The surface this binder covers is made of helices and a connecting loop on a bacterial ferritin/DPS domain-containing protein. It mixes nonpolar side chains with several arginines and exposed backbone groups. The binder, a 90-residue minibinder, meets it mainly with its second and third helices.

Target sequence: MDQVDQRLVLVMSYYRDAELRGANLLFRLLSHLDDPESQTKLSLHLADETRHAWLWTKRIKDLGGDPVKVDDGYQRRIGLRAVPRSLIDILALTVVVEERALQRYQEHAQRPDVDPETRAVLHEVTKDEKWHIAWVRNKLEELARESGAEAEMRAALERYEEIDRLAYEELLAKERELFGGAAHA

Starting binder: SLKRQVIDFIASLAKSMGIPFTQEDADRAEIFMDYFGGGDDAESLVDDLFVYLRETGMLEIVKKDPELRRRLLDFIASLRRDDEEERRRR

Predicted complex (target, then binder):
């Protein structure tokens, strides 16, 4: 019990939570994107998100911990600054959030002290992320073009990219508090 | 559910303000709370409510209207009571 790396369990619990929130959003999008191509891509993307949440859960359990409830992660920091008001907004936020998640996983995988089992999970959860981002961005652009909302789309992306930078800076500051002053386990 | 109560309250405020609030608006509010929210307890949902009102411009209207302010405070108190009751039931 005393040997569980609580910092790592907490970080992975945030990863697990983000994957579950992503899965929930994709599930709800099934009722908003009726075309057959979107139904297929949403189904596969949703399956990936739930599988990723399981992989983080399993890694936490293998470390001897339990998932912890999270309510102050990256997505919450976004939510304190943004309420999506349209399908364009929702898709734009999804693109921005997913791009940040990919970057975060890649940066974690490159840390010299990451153990091989955690690195393997990071590789597994990121291997399809470019496909996920690409299809959502393509759908966003398609819907914006069809509705004459390209300016709205660009404005949403610019706004959400700024909100992302603010939220991520806060997250990094929090992580420095948790890890920068902590003794090695 | 407490989340449904929050969405219904938002719809009630919008009606009082003469602002349209459709089923699609309710769906989007629920997506916001699910994807970006802090949790399903009263305090988290109150935070989400204030963010929603601020980001939609409704909070400025509520601030300027004493009756709407009182309705907001009464709703928050009611939500907290319902949350406490739910926790006691397990």

All structures and binding outcomes here are computed predictions, and none has been measured. Each step edits the working design, meaning the best binder so far. Edits always refer to binder residues.

## Step 1: E30Q

Binder E30, on helix 2, forms a salt bridge with target R28. The E30Q variant is predicted to be about as good a binder as the starting design, which we keep. Glutamine still rests against the arginine without the charge pairing, suggesting that this bridge contributes little.

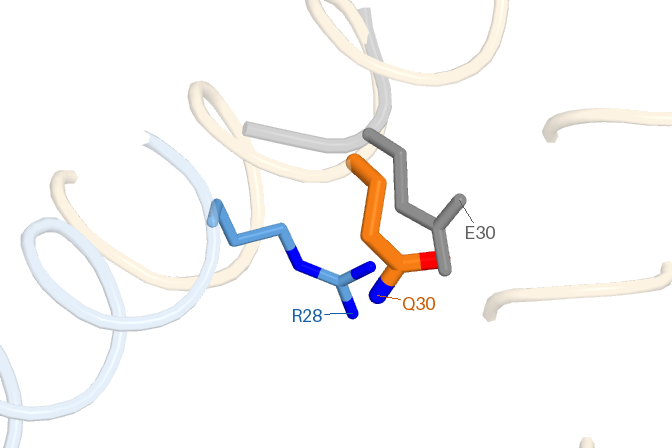
E30Q beside target R28, with the old side chain in gray, the new one in orange and target residues in blue. Throughout, dashed lines are the polar contacts of just the one model drawn; a bond that most other predictions lack is treated as absent in the text.

## Step 2: D48W/E55Y

On helix 3, binder D48 pairs with target R76. Binder E55 touches target V83, makes a backbone hydrogen bond to R85 and pairs with R159. Predicted affinity following D48W/E55Y turns out lower, so both edits are dropped.

The tryptophan finds no steady partner, while the tyrosine lies against target V83 and R85. Trading several polar links for bulky rings probably costs more than it returns, though we cannot divide the cost between the edits.

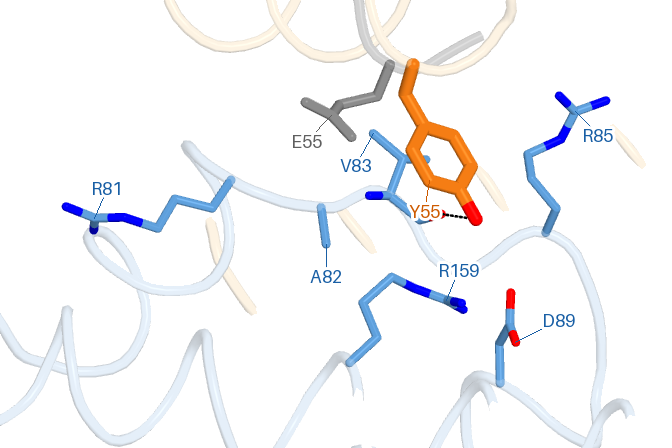
E55Y with nearby target residues, including V83, R85 and R159.

## Step 3: I10L/V51A/E55Q

Binder I10, on helix 1, has no steady target contact. On helix 3, V51 leans on target L80, and binder E55 reaches target V83, R85 and R159. Modeling suggests that, upon these edits, the binder loses affinity, and the starting design stays.

Binder L10 remains out of contact, and A51 only grazes target L80 and V83. The glutamine gives up the salt bridge but hydrogen bonds to the target backbone at G79, L80, A82 and V83. Lost nonpolar packing may outweigh these bonds, or the helix 1 edit may disturb the fold.

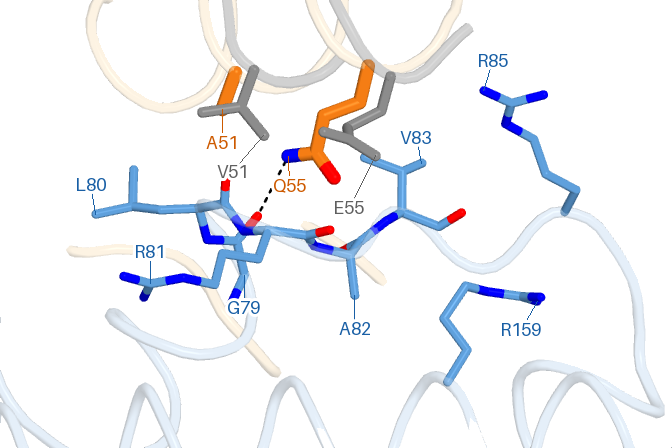
E55Q and V51A beside the target stretch from G79 to V83, with R85 and R159.

## Step 4: R28N/D47E

The binder's own R28, on helix 2, lies against target S86 and I90, while its D47, on helix 3, hardly reaches target R76. With R28N/D47E, predicted binding is up, and this variant becomes the working design.

The asparagine hydrogen bonds to the backbone of target R85, although binder E55 loses its bond to that residue. The glutamate, one methylene longer than aspartate, forms a salt bridge with target R76 and touches L80. That extra reach is a plausible benefit, but either edit could be responsible.

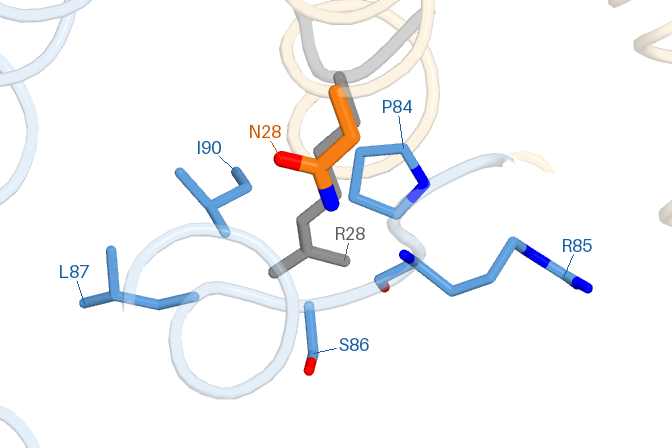
R28N facing target P84, R85, S86, L87 and I90.

## Step 5: F32M

Binder F32, on helix 2, covers target G79, V83 and P84. If you make F32M, predicted binding goes down, so phenylalanine stays.

Methionine keeps target V83 and P84 but leaves G79, and binder I31 loses touch with target I90. Glycine leaves its backbone exposed, and a flat ring probably covers that spot better than a flexible chain.

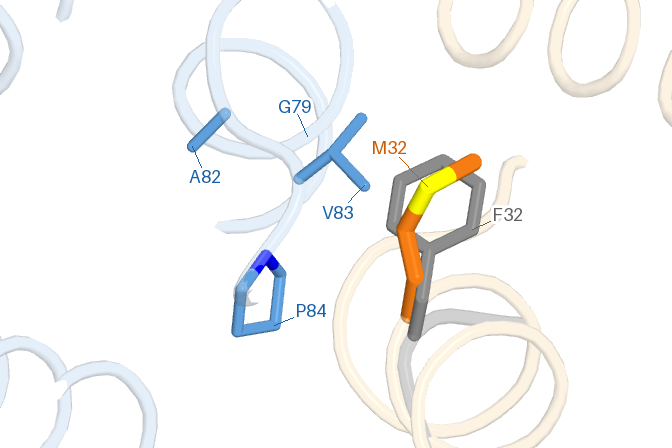
F32M against target G79, A82, V83 and P84.

## Step 6: E30Q

In the working design, binder E30 still pairs with target R28. The E30Q variant is predicted to bind about as well as the working design and is not adopted. As in step 1, contact survives without the salt bridge, so the charge again looks dispensable.

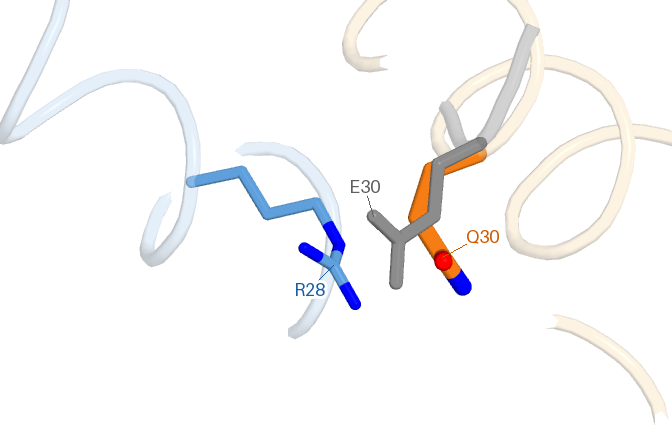
E30Q next to target R28.

## Step 7: G37D/T56Q

Binder G37, in the loop after helix 2, makes a backbone hydrogen bond to target R21. Binder T56, on helix 3, touches target R85. Computed affinity following G37D/T56Q turns out essentially unchanged, and neither edit is kept.

Aspartate preserves the bond, as a main-chain interaction allows, while glutamine only brushes target V83 and R85. Elsewhere, binder Y35 and S44 gain contacts as N28, I31 and F32 lose some, so the shifts may cancel.

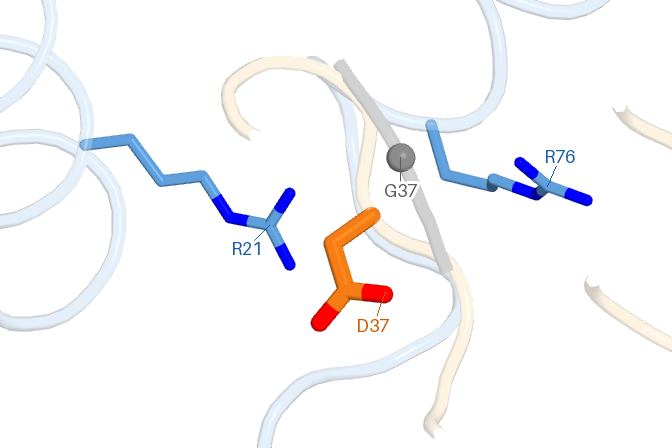
G37D near target R21 and R76.

## Step 8: E30H/F32K

Binder E30 pairs with target R28, and binder F32 covers target G79, V83 and P84. Modeling suggests that, upon E30H/F32K, the binder loses a great deal of affinity. Both edits are discarded.

Histidine hydrogen bonds to target R28. Lysine bonds to the backbone of target G79 but leaves V83. Since binder position 30 has tolerated losing its charge, suspicion falls on the lysine, which removes a ring and brings positive charge to an arginine-rich surface. The pair does not isolate it, however.

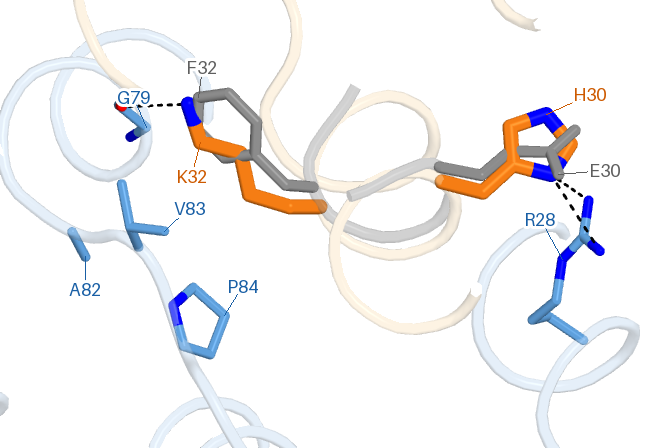
F32K and E30H with target R28, G79, A82, V83 and P84.

## Step 9: D27E/F32L/V51I

Binder D27, on helix 2, touches target H32. Binder F32 covers target G79, V83 and P84, and binder V51 meets target L80. With D27E/F32L/V51I, predicted binding is far down against the working design, which stands.

Glutamate hydrogen bonds to target H32 and isoleucine keeps L80, but leucine holds only V83. Several neighboring contacts also shift. Removing the ring is again a likely cause, although the other edits may contribute.

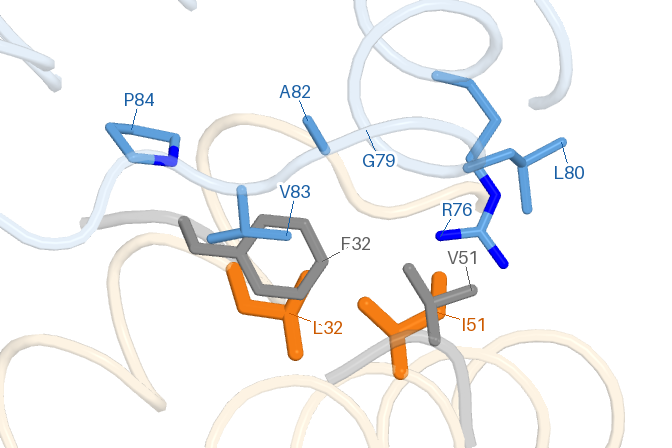
F32L and V51I among target residues including G79, L80, V83 and P84.

## Step 10: E30Q/F32Y/V46I

Binder E30 pairs with target R28, binder F32 sits over target G79, V83 and P84, and binder V46, on helix 3, has no steady target contact. If you make E30Q/F32Y/V46I, predicted binding goes up. All three edits enter the working design.

Tyrosine stays on target G79 and V83, though not P84, and adds a hydrogen bond to the G79 backbone. Glutamine rests on target R28, and isoleucine remains off the interface. A ring that can also donate a hydrogen bond is an attractive explanation, since E30Q alone makes little difference, but V46I could help from within the binder.

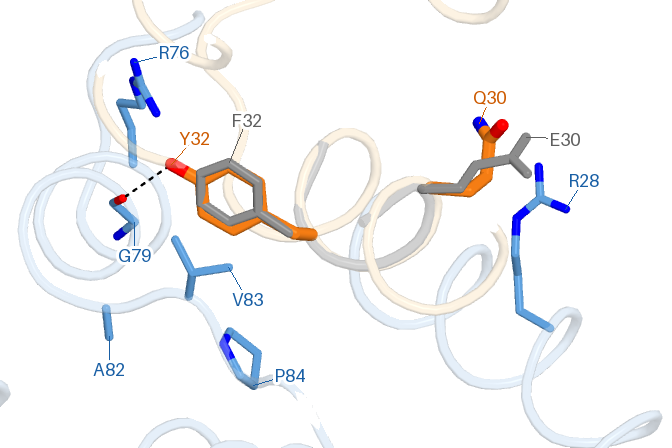
F32Y and E30Q with target residues including R28, G79, V83 and P84.

## Step 11: N28F

Binder N28 hydrogen bonds to the backbone of target R85. The N28F variant is predicted to be a better binder than the working design, and replaces it.

The ring nestles among target H32, R85, S86, L87 and I90. Binder D27 gains a hydrogen bond to target H32 and binder I31 reaches target L25, while the salt bridge from binder E55 to target R159 disappears. This single edit earns the credit, probably because filling a partly nonpolar site is worth more than the polar links surrendered.

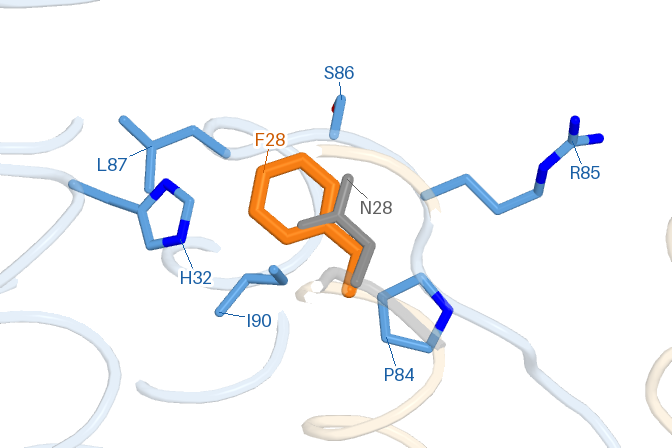
N28F among target H32, P84, R85, S86, L87 and I90.

## Step 12: F28R/E47F

Binder F28 occupies the site between target H32 and I90, while binder E47 pairs with target R76 and touches L80. Predicted affinity following F28R/E47F turns out much lower, and we keep neither edit.

Arginine bonds to the backbone of target R85 but loses H32 and L87. The new phenylalanine touches target R76 and L80 but cannot form a salt bridge. Poorer filling of one site and lost charge pairing at the other may both matter.

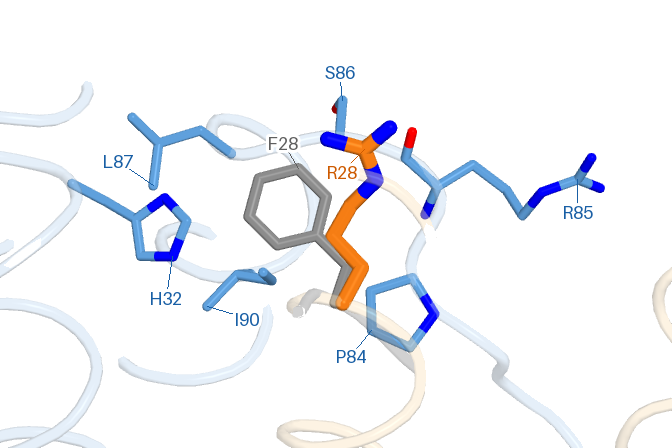
F28R beside target H32, I90 and the stretch from P84 to L87.

## Step 13: E24N/F36M/G38H

On helix 2, binder E24 grazes target H32, and binder F36 contacts target Q75, I78, G79, P84 and L93, with a backbone bond to R76. Binder G38, in the loop, skims target D71 and R76. Modeling suggests that, upon these edits, the binder roughly retains its affinity. The working design is unchanged.

Asparagine remains marginal. Methionine keeps the ring's contacts except target Q75, and histidine settles against target D71 and R76, bonding to the D71 backbone. A flexible nonpolar chain may suffice at binder position 36, or the histidine may mask a loss.

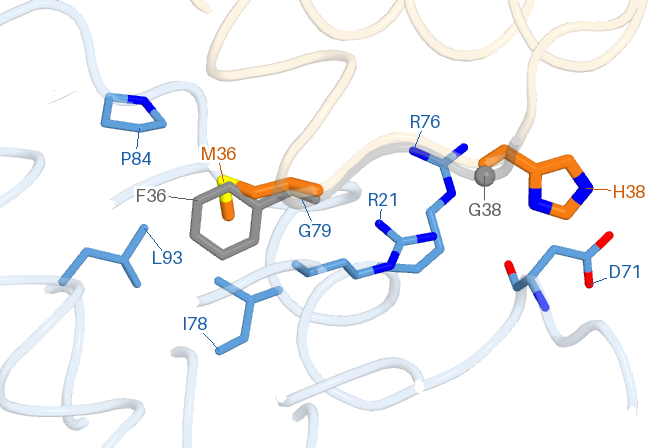
F36M and G38H with target residues including D71, R76, I78, G79, P84 and L93.

## Step 14: F28L/Y35F/R54H

Binder F28 spans target H32, R85, S86, L87 and I90. Binder Y35, on helix 2, lies on target R21, G22, L25 and V97, and binder R54, on helix 3, bonds to the backbone of target L80. With F28L/Y35F/R54H, predicted binding is down, so the edits are set aside.

Leucine misses target H32 and L87, and histidine makes no lasting contact. Phenylalanine preserves the tyrosine's contacts and adds target Q75, which makes F28L and R54H the likelier causes.

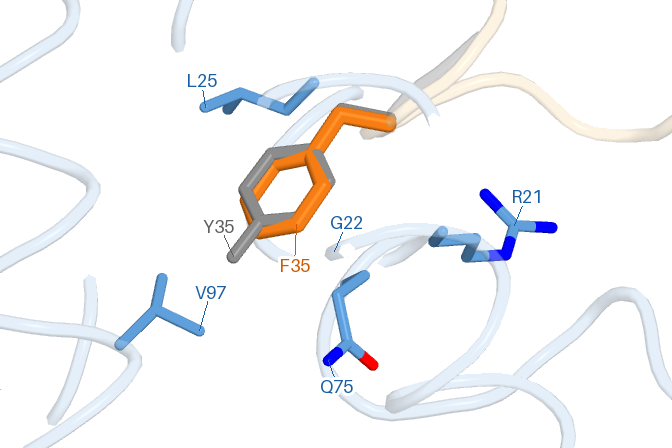
Y35F against target R21, G22, L25, Q75 and V97.

## Step 15: F28D

Binder F28 lies between target H32 and the R85 to I90 region. If you make F28D, predicted binding goes down sharply, so the ring stays.

Aspartate scarcely reaches target R85, S86 and I90, and the contacts that binder D27 and I31 gained in step 11 vanish. A short, charged side chain probably leaves the site unfilled and is costly to strip of water beside nonpolar residues.

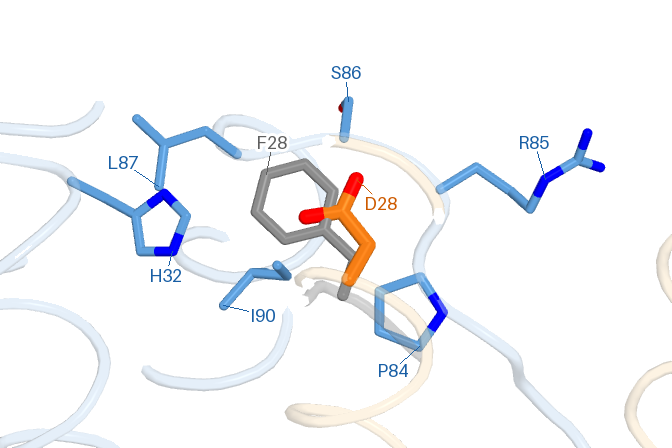
F28D with target H32, P84, R85, S86, L87 and I90.

## Step 16: Y35L/D48E

Binder Y35 covers target R21, G22, L25 and V97, with a backbone bond to R21, and binder D48 pairs with target R76. The Y35L/D48E variant is predicted to be about as good a binder as the working design, which we retain.

Leucine keeps only the backbone bond and target L25, glutamate has no steady partner, and binder F36 loses its links to target R76 and P84. Binder E55 regains its bridge to target R159, but the contacts do not readily explain why these losses are tolerated.

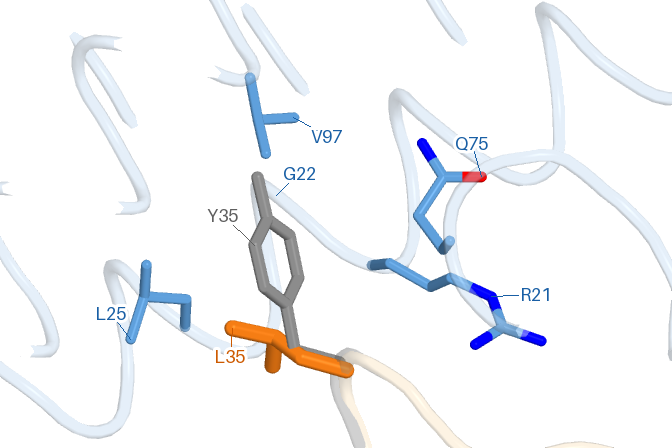
Y35L near target R21, G22, L25, Q75 and V97.

## Step 17: Y32W

Binder Y32 rests on target G79 and V83 and bonds to the G79 backbone. Predicted affinity following Y32W turns out about the same, so tyrosine stays.

Tryptophan bonds to the backbone of target G79 and A82 and lies against V83 and P84. It appears to offer the same combination of a flat ring and a hydrogen bond donor.

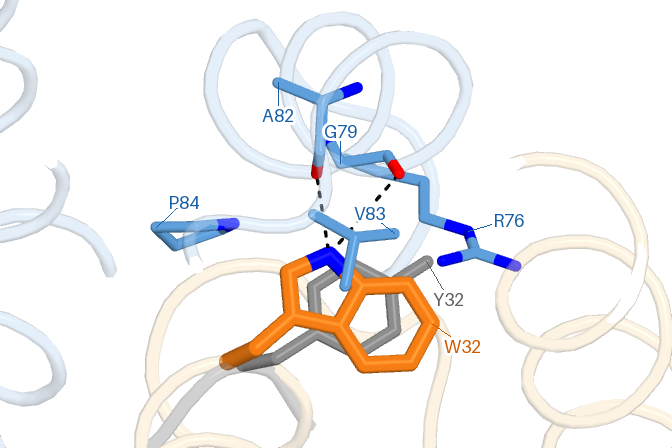
Y32W beside target R76, G79, A82, V83 and P84.

## What the predictions favor

The best design overall comes from step 11 and carries R28F/E30Q/F32Y/V46I/D47E relative to the start. It is predicted to bind far better than the starting design, and its interface is modeled with confidence.

Final binder: SLKRQVIDFIASLAKSMGIPFTQEDADFAQIYMDYFGGGDDAESLIEDLFVYLRETGMLEIVKKDPELRRRLLDFIASLRRDDEEERRRR

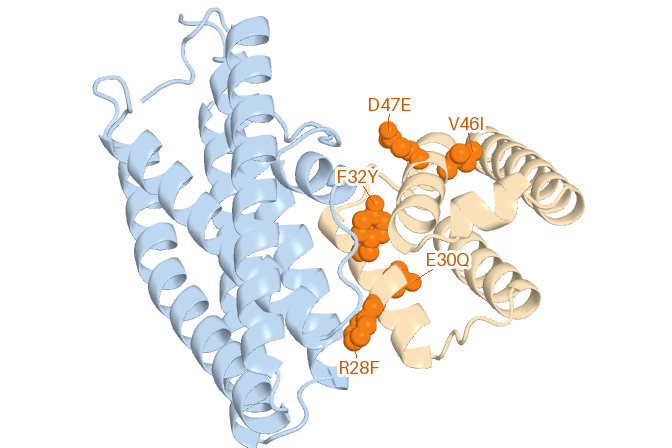
The final complex, with the target in pale blue, the binder in pale orange and side chains that differ from the start as orange spheres.

The predictions favor aromatic side chains at binder positions 28 and 32. At 28, phenylalanine does best of those tried, reaching from target H32 to L87 and I90. At 32, tyrosine and tryptophan serve about equally, resting on target V83 and bonding to the G79 backbone.

Binder I31, Y35 and F36 extend the nonpolar contact, and variants with leucine at 35 or methionine at 36 hold their ground. On helix 3, the favored design pairs E47 with target R76 and sets binder V51 and R54 against target L80, though the evidence for these comes from combined edits. Binder position 30 needs no charge.

The predictions argue against aspartate at binder position 28 and methionine at 32. Less directly, they disfavor arginine or leucine at 28, lysine or leucine at 32, and large rings in place of the helix 3 acids at 47, 48 and 55. Added hydrogen bonds do not rescue the variants that give up either favored ring.